This design is an antibody Fv, a heavy chain variable domain (H:) paired with a light chain one (L:), aimed at the 72 kDa type IV collagenase of the ant Camponotus floridanus. The sequence used may be only one domain of that protein.

Target: MNRRLYIARKRNVWPIDMRERRYGAPFSFADYFKFLPRNLTRVSAVYQRPSGDIAIFAGDYVYLADSNFHLKAGWPRSVEYVEFPRDARINAAINTHVRRSYVIYNDDKIAEINDCVMTVARHNALRDMFSGIPFAITAAFRHVDGNLYFLKKREYYACSEFLDAIISVPSILAYWE
Starting design, heavy then light chain: VH: EVQLVQSGAEVKKPGASVKVSCKASGYDFYGNLLHWVRQAPGQGLEWMGRIYPGDGEANYAQKFQGRVTMTRDTSISTAYMELSRLRSDDTAVYYCARGMSYYWGQGTLVTVSS VL: QSVLTQPPSVSEAPRQRVTISCSGSSSNIDIGNMHWYQQLPGKAPKLLIYYNDIRDAGVSDRFSGSKSGTSASLAISGLQSEDEADYYCAAKIVSTLLVVFGGGTKLTVL

Predicted structure:
Amino acid sequence: MNRRLYIARKRNVWPIDMRERRYGAPFSFADYFKFLPRNLTRVSAVYQRPSGDIAIFAGDYVYLADSNFHLKAGWPRSVEYVEFPRDARINAAINTHVRRSYVIYNDDKIAEINDCVMTVARHNALRDMFSGIPFAITAAFRHVDGNLYFLKKREYYACSEFLDAIISVPSILAYWE
Amino acid sequence: EVQLVQSGAEVKKPGASVKVSCKASGYDFYGNLLHWVRQAPGQGLEWMGRIYPGDGEANYAQKFQGRVTMTRDTSISTAYMELSRLRSDDTAVYYCARGMSYYWGQGTLVTVSS
Amino acid sequence: QSVLTQPPSVSEAPRQRVTISCSGSSSNIDIGNMHWYQQLPGKAPKLLIYYNDIRDAGVSDRFSGSKSGTSASLAISGLQSEDEADYYCAAKIVSTLLVVFGGGTKLTVL
């Protein structure tokens, strides 16, 4: 029944068990994405694009992998190429149920991605796109239950795309750093 | 430190071609866009096009389509802009710029006169 | 016709505030983000504001940018004589990915 959720932080991936509200054992991002630099200190965000490709924000670069985890020709590209501000800090990335891709950065900004070319189409304030979500979100994902989920520390916020509303209060995840 | 160093000034006759170079240093030339912008004497800025050095793909403003070619040599971190069939109204300072927004070359004056 | 329209000139007294407008010439053209450049006489353009409202490193907080729809503004407060320059807006058109510049605005400090 329940798909496991995964969250990336630094070099590790943690599965999340929502029923037991705890992390599983972590594993290294390098075990799946061999093309990442060996000296990489963190992965900032990962999402699956509408095309099925996997976009990975790590360091100052964006990596684009196919469904077999092979780096696509012409990648990585700088975050500047993708049209983020200089020194942007990526918080989270999400592909919504209506096939719109967003990247939250610098705690309170959100970028709408043109997935045809993998560059930013528009920069907005986070509050203008998703009201009621706190700043400094650490992860975001689309869930099979039809909602978007936004994580901050040990809490999560569920949002209905069609109601533009928070539909749950924060819940504490065990072992959240 | 990011630097974009362009080739020197050129004088050309109408009908000729010019090729301006832009050598990059201090950043990842392969992974960043490079734009070409010109400015005629006393006039505003005019975008000519861009190139992605990673795959050599270029896009041009419609006004220059068919007359401009943008290329690069990644082994020496150098981009090139070639403008053919020059006219007197092509007299301008030609700039290369990293990522449109951040760093500009010093400019290259191209004078087209008979 | 330029896709982005700026006034040809603006002027204001020292220590006052001035705004320079930049607007799309057609509501059918999606101007995703706006950038602003300062060009001092005889110099290459210098980035001031990018992605609507972000100041570049080293740019005084007297400069600020905003965008609403297809219209954008550059504001300069506390005008100083060294602010006399040409100012250009620029944008990427979302549908074509092509870049356009406004015609430029000459700022005079009276």

Residues are numbered sequentially along each chain. Those without a prefix belong to the target. The structures, and every effect on binding described here, are a prediction model's reasonable guesses; nothing has been measured.

In the starting model, the heavy chain covers Tyr81, with H:Asp55 paired to Arg77 and H:Arg98 to Glu80. The light chain lies along Glu83 to Arg86 and reaches Arg122 and His123. The site is rich in charge, with aromatic and proline surfaces between. Each step below changes the best design so far, the baseline.

The first step is L:Leu97Met, in the third light-chain loop, where the leucine packs against Val117. Assuming this variant were built, would it beat the baseline at binding the target? Probably not; it is predicted to fall far short, and the baseline stays. The model finds no trustworthy placement for the variant. Both side chains are hydrophobic and similar in size, so the contacts don't explain so large a drop.

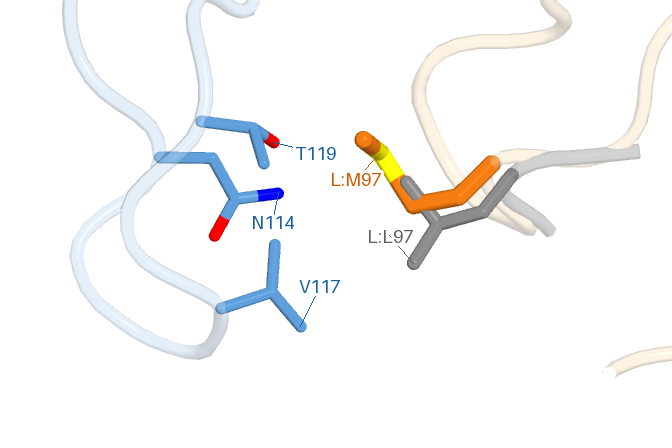
L:Leu97Met, with the old side chain in gray, the new one in orange and target residues Asn114, Val117 and Thr119 in blue. Only one of the repeated predictions is pictured each time, with dashes for its possible hydrogen bonds; the text follows the consensus of the predictions, so the two can differ.

The next step joins H:Tyr52Thr + H:Tyr102Asp + L:Asn33Leu. H:Tyr52 packs on Arg77 and Tyr81, H:Tyr102 on Arg86, and L:Asn33 on Arg122 while hydrogen-bonding the backbone of Ala121 and His123. Does the trio render the binder less effective? No; it is predicted to be about equally effective, so the baseline stays. H:Thr52 keeps Tyr81, H:Asp102 forms a salt bridge with Arg86 but sits near like-charged Glu80, and L:Leu33 moves to Glu83. The salt bridge from L:Asp53 to Lys109 disappears. Gains and losses plausibly cancel.

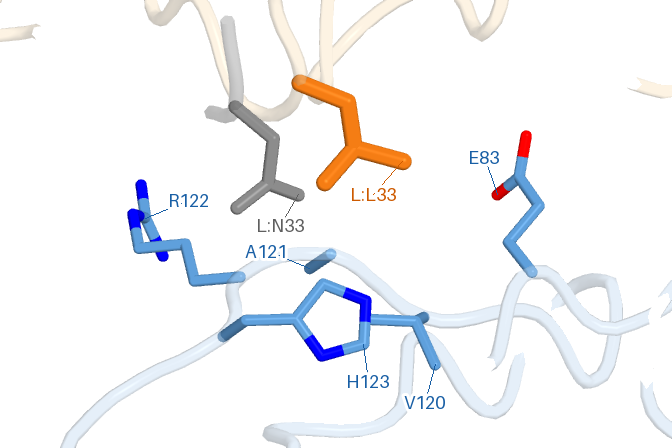
L:Asn33Leu beside target residues Glu83, Val120, Ala121, Arg122 and His123.

Now L:Tyr50Arg, at a framework position bordering the second light-chain loop. The tyrosine packs on Pro85 and hydrogen-bonds the backbone of Arg86. Should this mutation be considered a gain-of-binding variant? No, it is predicted to lose binding, and by a large margin; the baseline stays. No reliable pose emerges. A likely reason is that the new positive charge arrives next to Arg86, which is positive too.

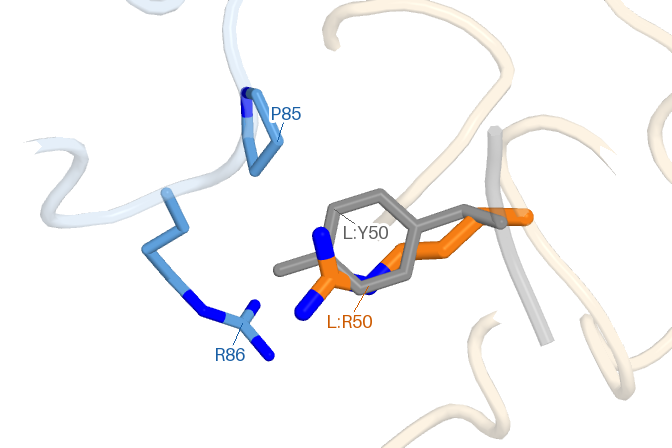
L:Tyr50Arg beside target residues Pro85 and Arg86.

Consider H:Tyr102Arg + L:Asp30Ile + L:Ile54Pro. The tyrosine packs on Arg86, L:Asp30 forms a salt bridge with Arg122, and L:Ile54 packs on Pro85. Does this set reduce how well the binder holds onto the target? Yes, the predicted hold is greatly reduced, and the baseline stays. Again the model settles on no dependable pose. Arginine near Arg86 and a lost acid near Arg122 could both hurt, but nothing here separates the three mutations.

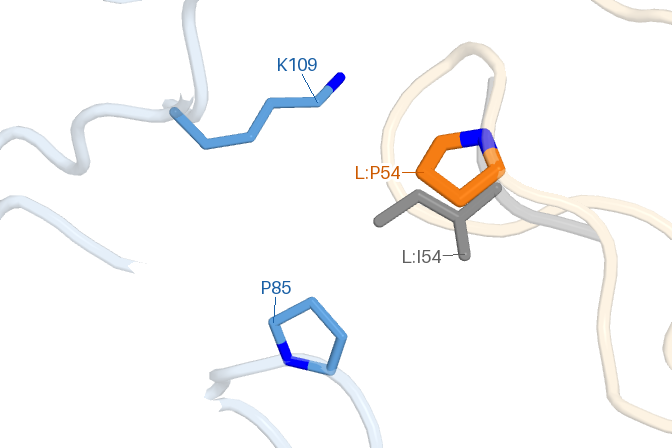
L:Ile54Pro, the variant laid onto the earlier design's pose, beside target residues Pro85 and Lys109.

L:Asn33Ser returns to the first light-chain loop, where the asparagine hydrogen-bonds the backbone of Ala121 and His123 and packs on Arg122. Would this variant, if built, beat the baseline? Most likely, yes: it is predicted to bind better, and it becomes the new baseline. L:Ser33 gives up Ala121 and Arg122 but hydrogen-bonds both the backbone and side chain of His123, while L:Lys92 gains a hydrogen bond to Thr119. A small polar side chain seems to suit the space beside His123.

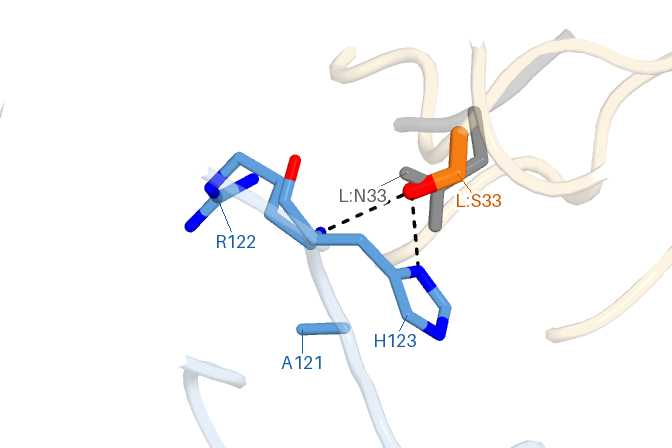
L:Asn33Ser beside target residues Ala121, Arg122 and His123.

From that serine baseline comes H:Tyr52His + L:Ser33His + L:Tyr51Leu. H:Tyr52 packs on Arg77 and Tyr81; L:Tyr51 hydrogen-bonds the backbone of Glu83 and packs on Glu83, Phe84, Pro85 and His123. Is the binder less effective with these changes? Yes, it is predicted to be less effective, and the baseline stays. H:His52 keeps only Tyr81, L:His33 packs on Val120 and His123 without hydrogen bonds, and L:Leu51 keeps only Glu83 and Pro85. Leucine cannot replace tyrosine's polar contact, which may contribute, though the three changes are not separated.

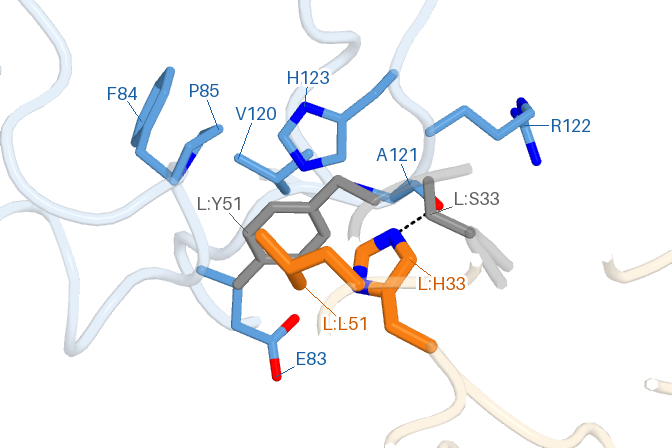
L:Tyr51Leu and L:Ser33His beside target residues Glu83, Phe84, Pro85, Val120, Ala121, Arg122 and His123.

Take L:Lys92Arg alone, in the third light-chain loop. The lysine forms a salt bridge with Glu83 and hydrogen-bonds Thr119. Does the swap count as a gain-of-binding variant? No, binding is predicted to be about neutral, and the baseline stays. L:Arg92 keeps both links, packs on Glu83 and adds a hydrogen bond to the backbone of Val120. Both side chains carry the positive charge that Glu83 favors, which may be why they score alike; the extra contacts bring no visible gain.

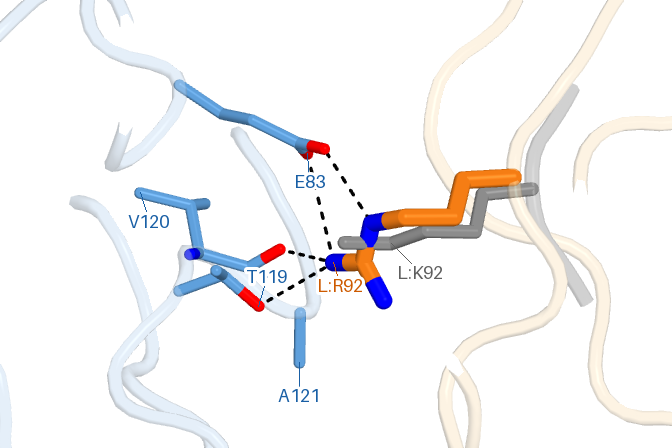
L:Lys92Arg beside target residues Glu83, Thr119, Val120 and Ala121.

Three loops change at once in H:Gly31Trp + H:Tyr102His + L:Asn52Thr. The glycine's backbone hydrogen-bonds Ser78, H:Tyr102 packs on Glu80 and Arg86, and L:Asn52 hydrogen-bonds the backbone of His123. Do these mutations loosen the binder's hold? No, the hold is predicted to be essentially unaffected, and the baseline stays. H:Trp31 makes only light contact with Pro76 and Tyr81, and the other two new residues touch nothing steadily. The binder shifts, however, and H:Arg50 now pairs with Glu83, which may offset the losses.

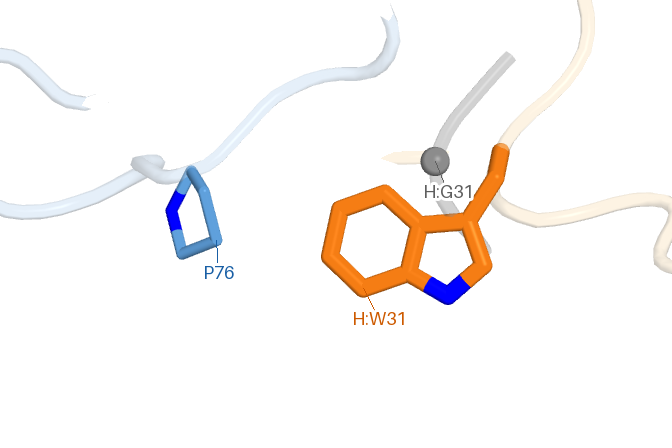
H:Gly31Trp beside target residue Pro76.

L:Ser95Asn alters a residue of the third light-chain loop that has no steady contact with the target. Would the asparagine variant outdo the baseline? Probably not; the two are predicted to be about even, and the baseline stays. The backbone of L:Asn95 now hydrogen-bonds the backbone of Ala121, and H:Arg50 pairs with Glu83. Against that, L:Asp30 loses its salt bridge with Arg122 and L:Ser33 its hydrogen bonds to His123, a plausible balance.

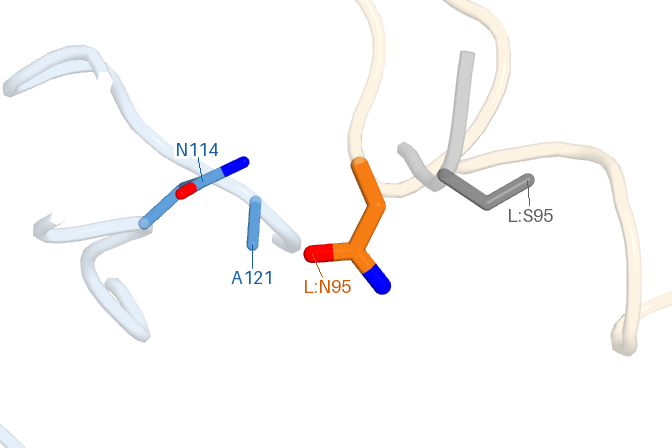
L:Ser95Asn, the old binder laid onto the new pose, beside target residues Asn114 and Ala121.

H:Met100Asn sits in the third heavy-chain loop, where the methionine also lacks a steady partner. Does the mutation make the binder less effective? No; it is predicted to be about equally effective, and the baseline stays. H:Asn100 lightly touches Glu80 and Glu83, while H:Tyr52 loses its packing on Arg77. With little contact before or after, a small effect is unsurprising.

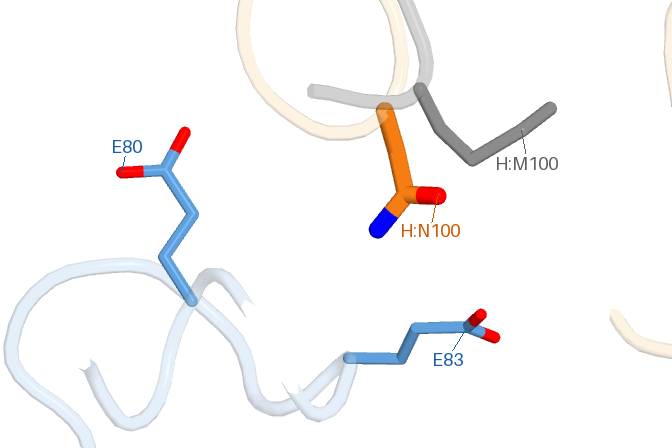
H:Met100Asn beside target residues Glu80 and Glu83.

What if L:Lys92Arg + L:Ser95Asn + L:Val99Tyr come together? In the baseline the lysine links to Glu83 and Thr119, while L:Ser95 and L:Val99 make no steady contact. Is this a gain-of-binding variant? Yes, it is predicted to gain binding, and it becomes the new baseline. L:Arg92 holds Glu83, Thr119 and the backbone of Val120, L:Asn95 lightly touches Asn114 and Ala121, and L:Tyr99 hydrogen-bonds Glu83. The first two mutations are roughly neutral alone, so the gain may come from the tyrosine, whose polar group can reach that acid, or from the combination.

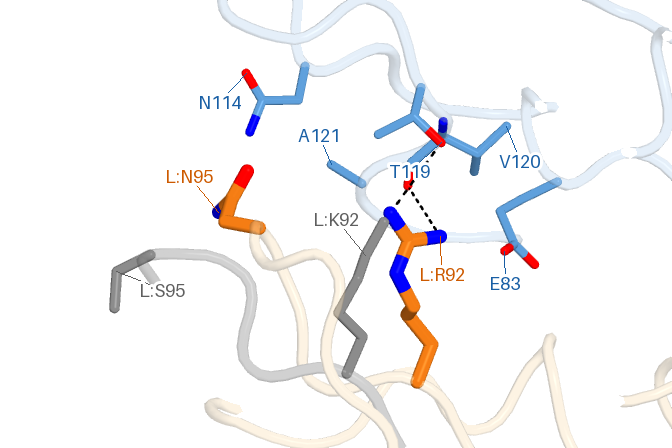
L:Lys92Arg and L:Ser95Asn beside target residues Glu83, Asn114, Thr119, Val120 and Ala121.

On this baseline, H:Leu33Asn changes the first heavy-chain loop, where the leucine packs on Tyr81. Does it weaken the grip on the target? No, the grip is predicted to be about unchanged, and the baseline stays. H:Asn33 only grazes Tyr81 and Glu83, and the backbone hydrogen bond from H:Ser101 to Arg86 is lost. The contacts look poorer, yet the prediction barely moves, and the model offers no clear reason.

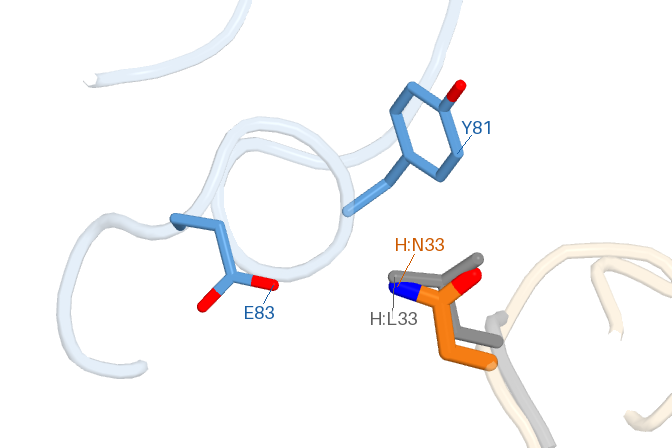
H:Leu33Asn beside target residues Tyr81 and Glu83.

H:Asn32His + H:Ala58Thr + L:Tyr99Trp spans both chains. H:Asn32 lightly touches Ser78 and Glu80, H:Ala58 touches nothing steadily, and L:Tyr99 hydrogen-bonds Glu83. Would the trio improve on the baseline? Probably not; it is predicted to fall short, and the baseline stays. H:His32 packs on Ser78 and Glu80, H:Thr58 remains idle, and L:Trp99 packs on Glu83 without the hydrogen bond. That lost polar link may matter, but the trio leaves the cause open.

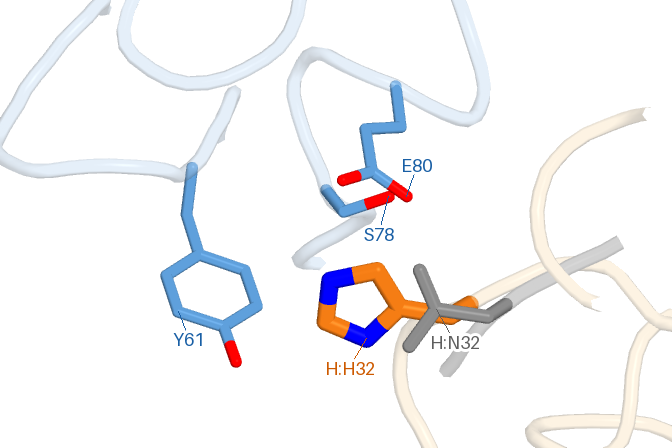
H:Asn32His beside target residues Tyr61, Ser78 and Glu80.

L:Asp56Pro acts alone in the second light-chain loop, where the aspartate forms a salt bridge with Arg86. Does proline there render the binder less effective? Yes, it is predicted to be less effective, and the baseline stays. L:Pro56 has no steady contact, and H:Ser101 loses its backbone hydrogen bond to Arg86. The likely reason is simple: uncharged proline cannot pair with the arginine.

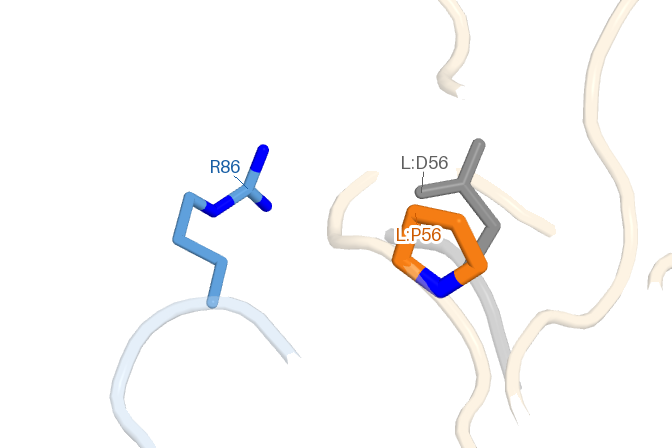
L:Asp56Pro beside target residue Arg86.

Next comes L:Asp30His + L:Ser33His + L:Leu97Thr. In this baseline L:Asp30 packs on Arg122 and His123 and hydrogen-bonds His123, L:Ser33 only brushes His123, and L:Leu97 packs on Thr119. Is the set a gain-of-binding variant? No, it is predicted to lose binding heavily, and the baseline stays. No convincing pose is found. Removing the acid beside Arg122 may contribute, but the three effects cannot be told apart.

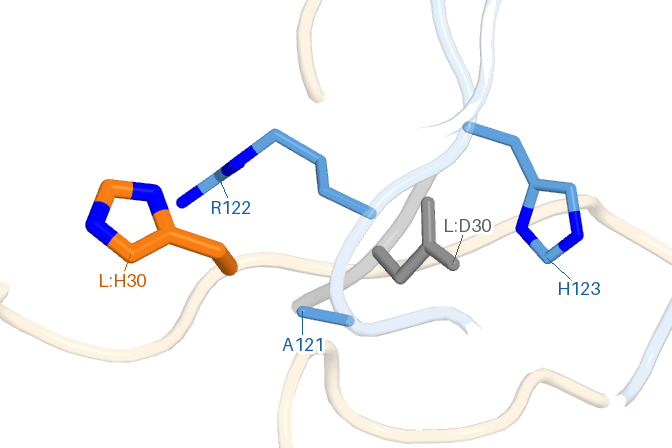
L:Asp30His, the variant laid onto the earlier design's pose, beside target residues Ala121, Arg122 and His123.

L:Gly32Ser lies between those loop positions, and its glycine barely meets His123. Does adding a serine side chain reduce how well the binder holds on? Yes, the hold is predicted to be reduced, and the baseline stays. L:Ser32 does hydrogen-bond the backbone of His123 and pack on it, but L:Asp30 loses its packing on Arg122 and its hydrogen bonds to His123. The new contact seems to cost more than it brings.

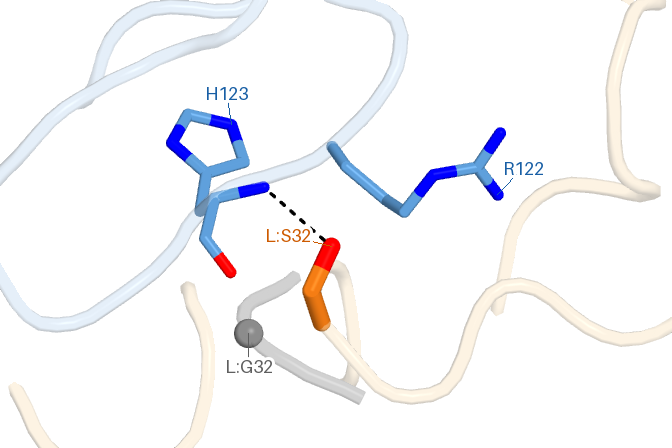
L:Gly32Ser beside target residues Arg122 and His123.

H:Gly31Asn + H:Leu33Trp + L:Ser26Leu again mixes the chains. The backbones of H:Gly31 and L:Ser26 hydrogen-bond Ser78 and Arg122, and H:Leu33 packs on Tyr81. Would this variant beat the baseline? Probably not; they are predicted to be about even, and the baseline stays. H:Trp33 packs on Tyr81 and hydrogen-bonds its backbone, L:Leu26 keeps its backbone link, and H:Asn31 merely grazes Ser78. H:Tyr52 loses Arg77, so gains and losses may again cancel.

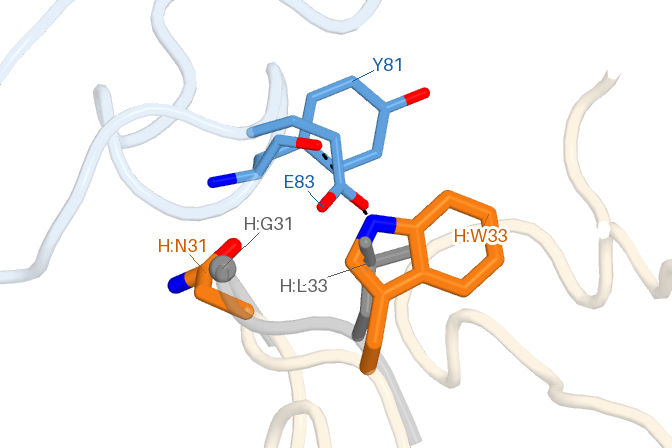
H:Leu33Trp and H:Gly31Asn beside target residues Tyr81 and Glu83.

The best design overall is therefore the baseline carrying L:Asn33Ser + L:Lys92Arg + L:Ser95Asn + L:Val99Tyr. It is predicted to bind far better than the start, with moderate confidence in its interface.

Final design, heavy then light chain: VH: EVQLVQSGAEVKKPGASVKVSCKASGYDFYGNLLHWVRQAPGQGLEWMGRIYPGDGEANYAQKFQGRVTMTRDTSISTAYMELSRLRSDDTAVYYCARGMSYYWGQGTLVTVSS VL: QSVLTQPPSVSEAPRQRVTISCSGSSSNIDIGSMHWYQQLPGKAPKLLIYYNDIRDAGVSDRFSGSKSGTSASLAISGLQSEDEADYYCAARIVNTLLYVFGGGTKLTVL

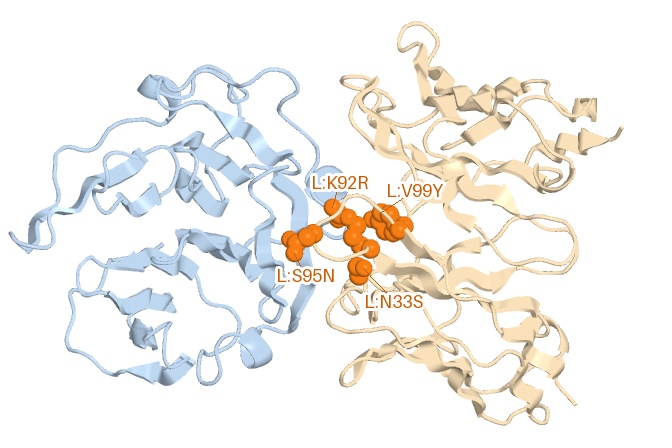
The whole final complex, with the target in pale blue, the binder in pale orange and the side chains that differ from the start as orange spheres.

What does this target want from a binder? The predictions favor a light chain that matches its charges. Position L:56 needs an acid for Arg86, since proline alone weakens the design. L:92 needs a positive side chain for Glu83, and lysine and arginine do about equally well there. L:50 favors tyrosine against Pro85 and Arg86, and arginine is to be avoided. Beside His123, L:33 favors small, polar serine over asparagine, and L:32 is best left as glycine. L:97 should stay leucine, although the contacts don't say why even methionine fails.

Other lessons are less certain because mutations came together. An acid at L:30, tyrosine at L:51 and tyrosine at L:99 all look useful, but none was tested alone. The heavy chain appears more forgiving: H:33 and H:100 accept asparagine with little predicted change, and H:102 tolerates aspartate or histidine within neutral sets, while arginine there appears only in a set that fails badly. The predictions favor keeping the light chain's charge pairs and small residues near His123, and avoiding positive charge beside Arg86.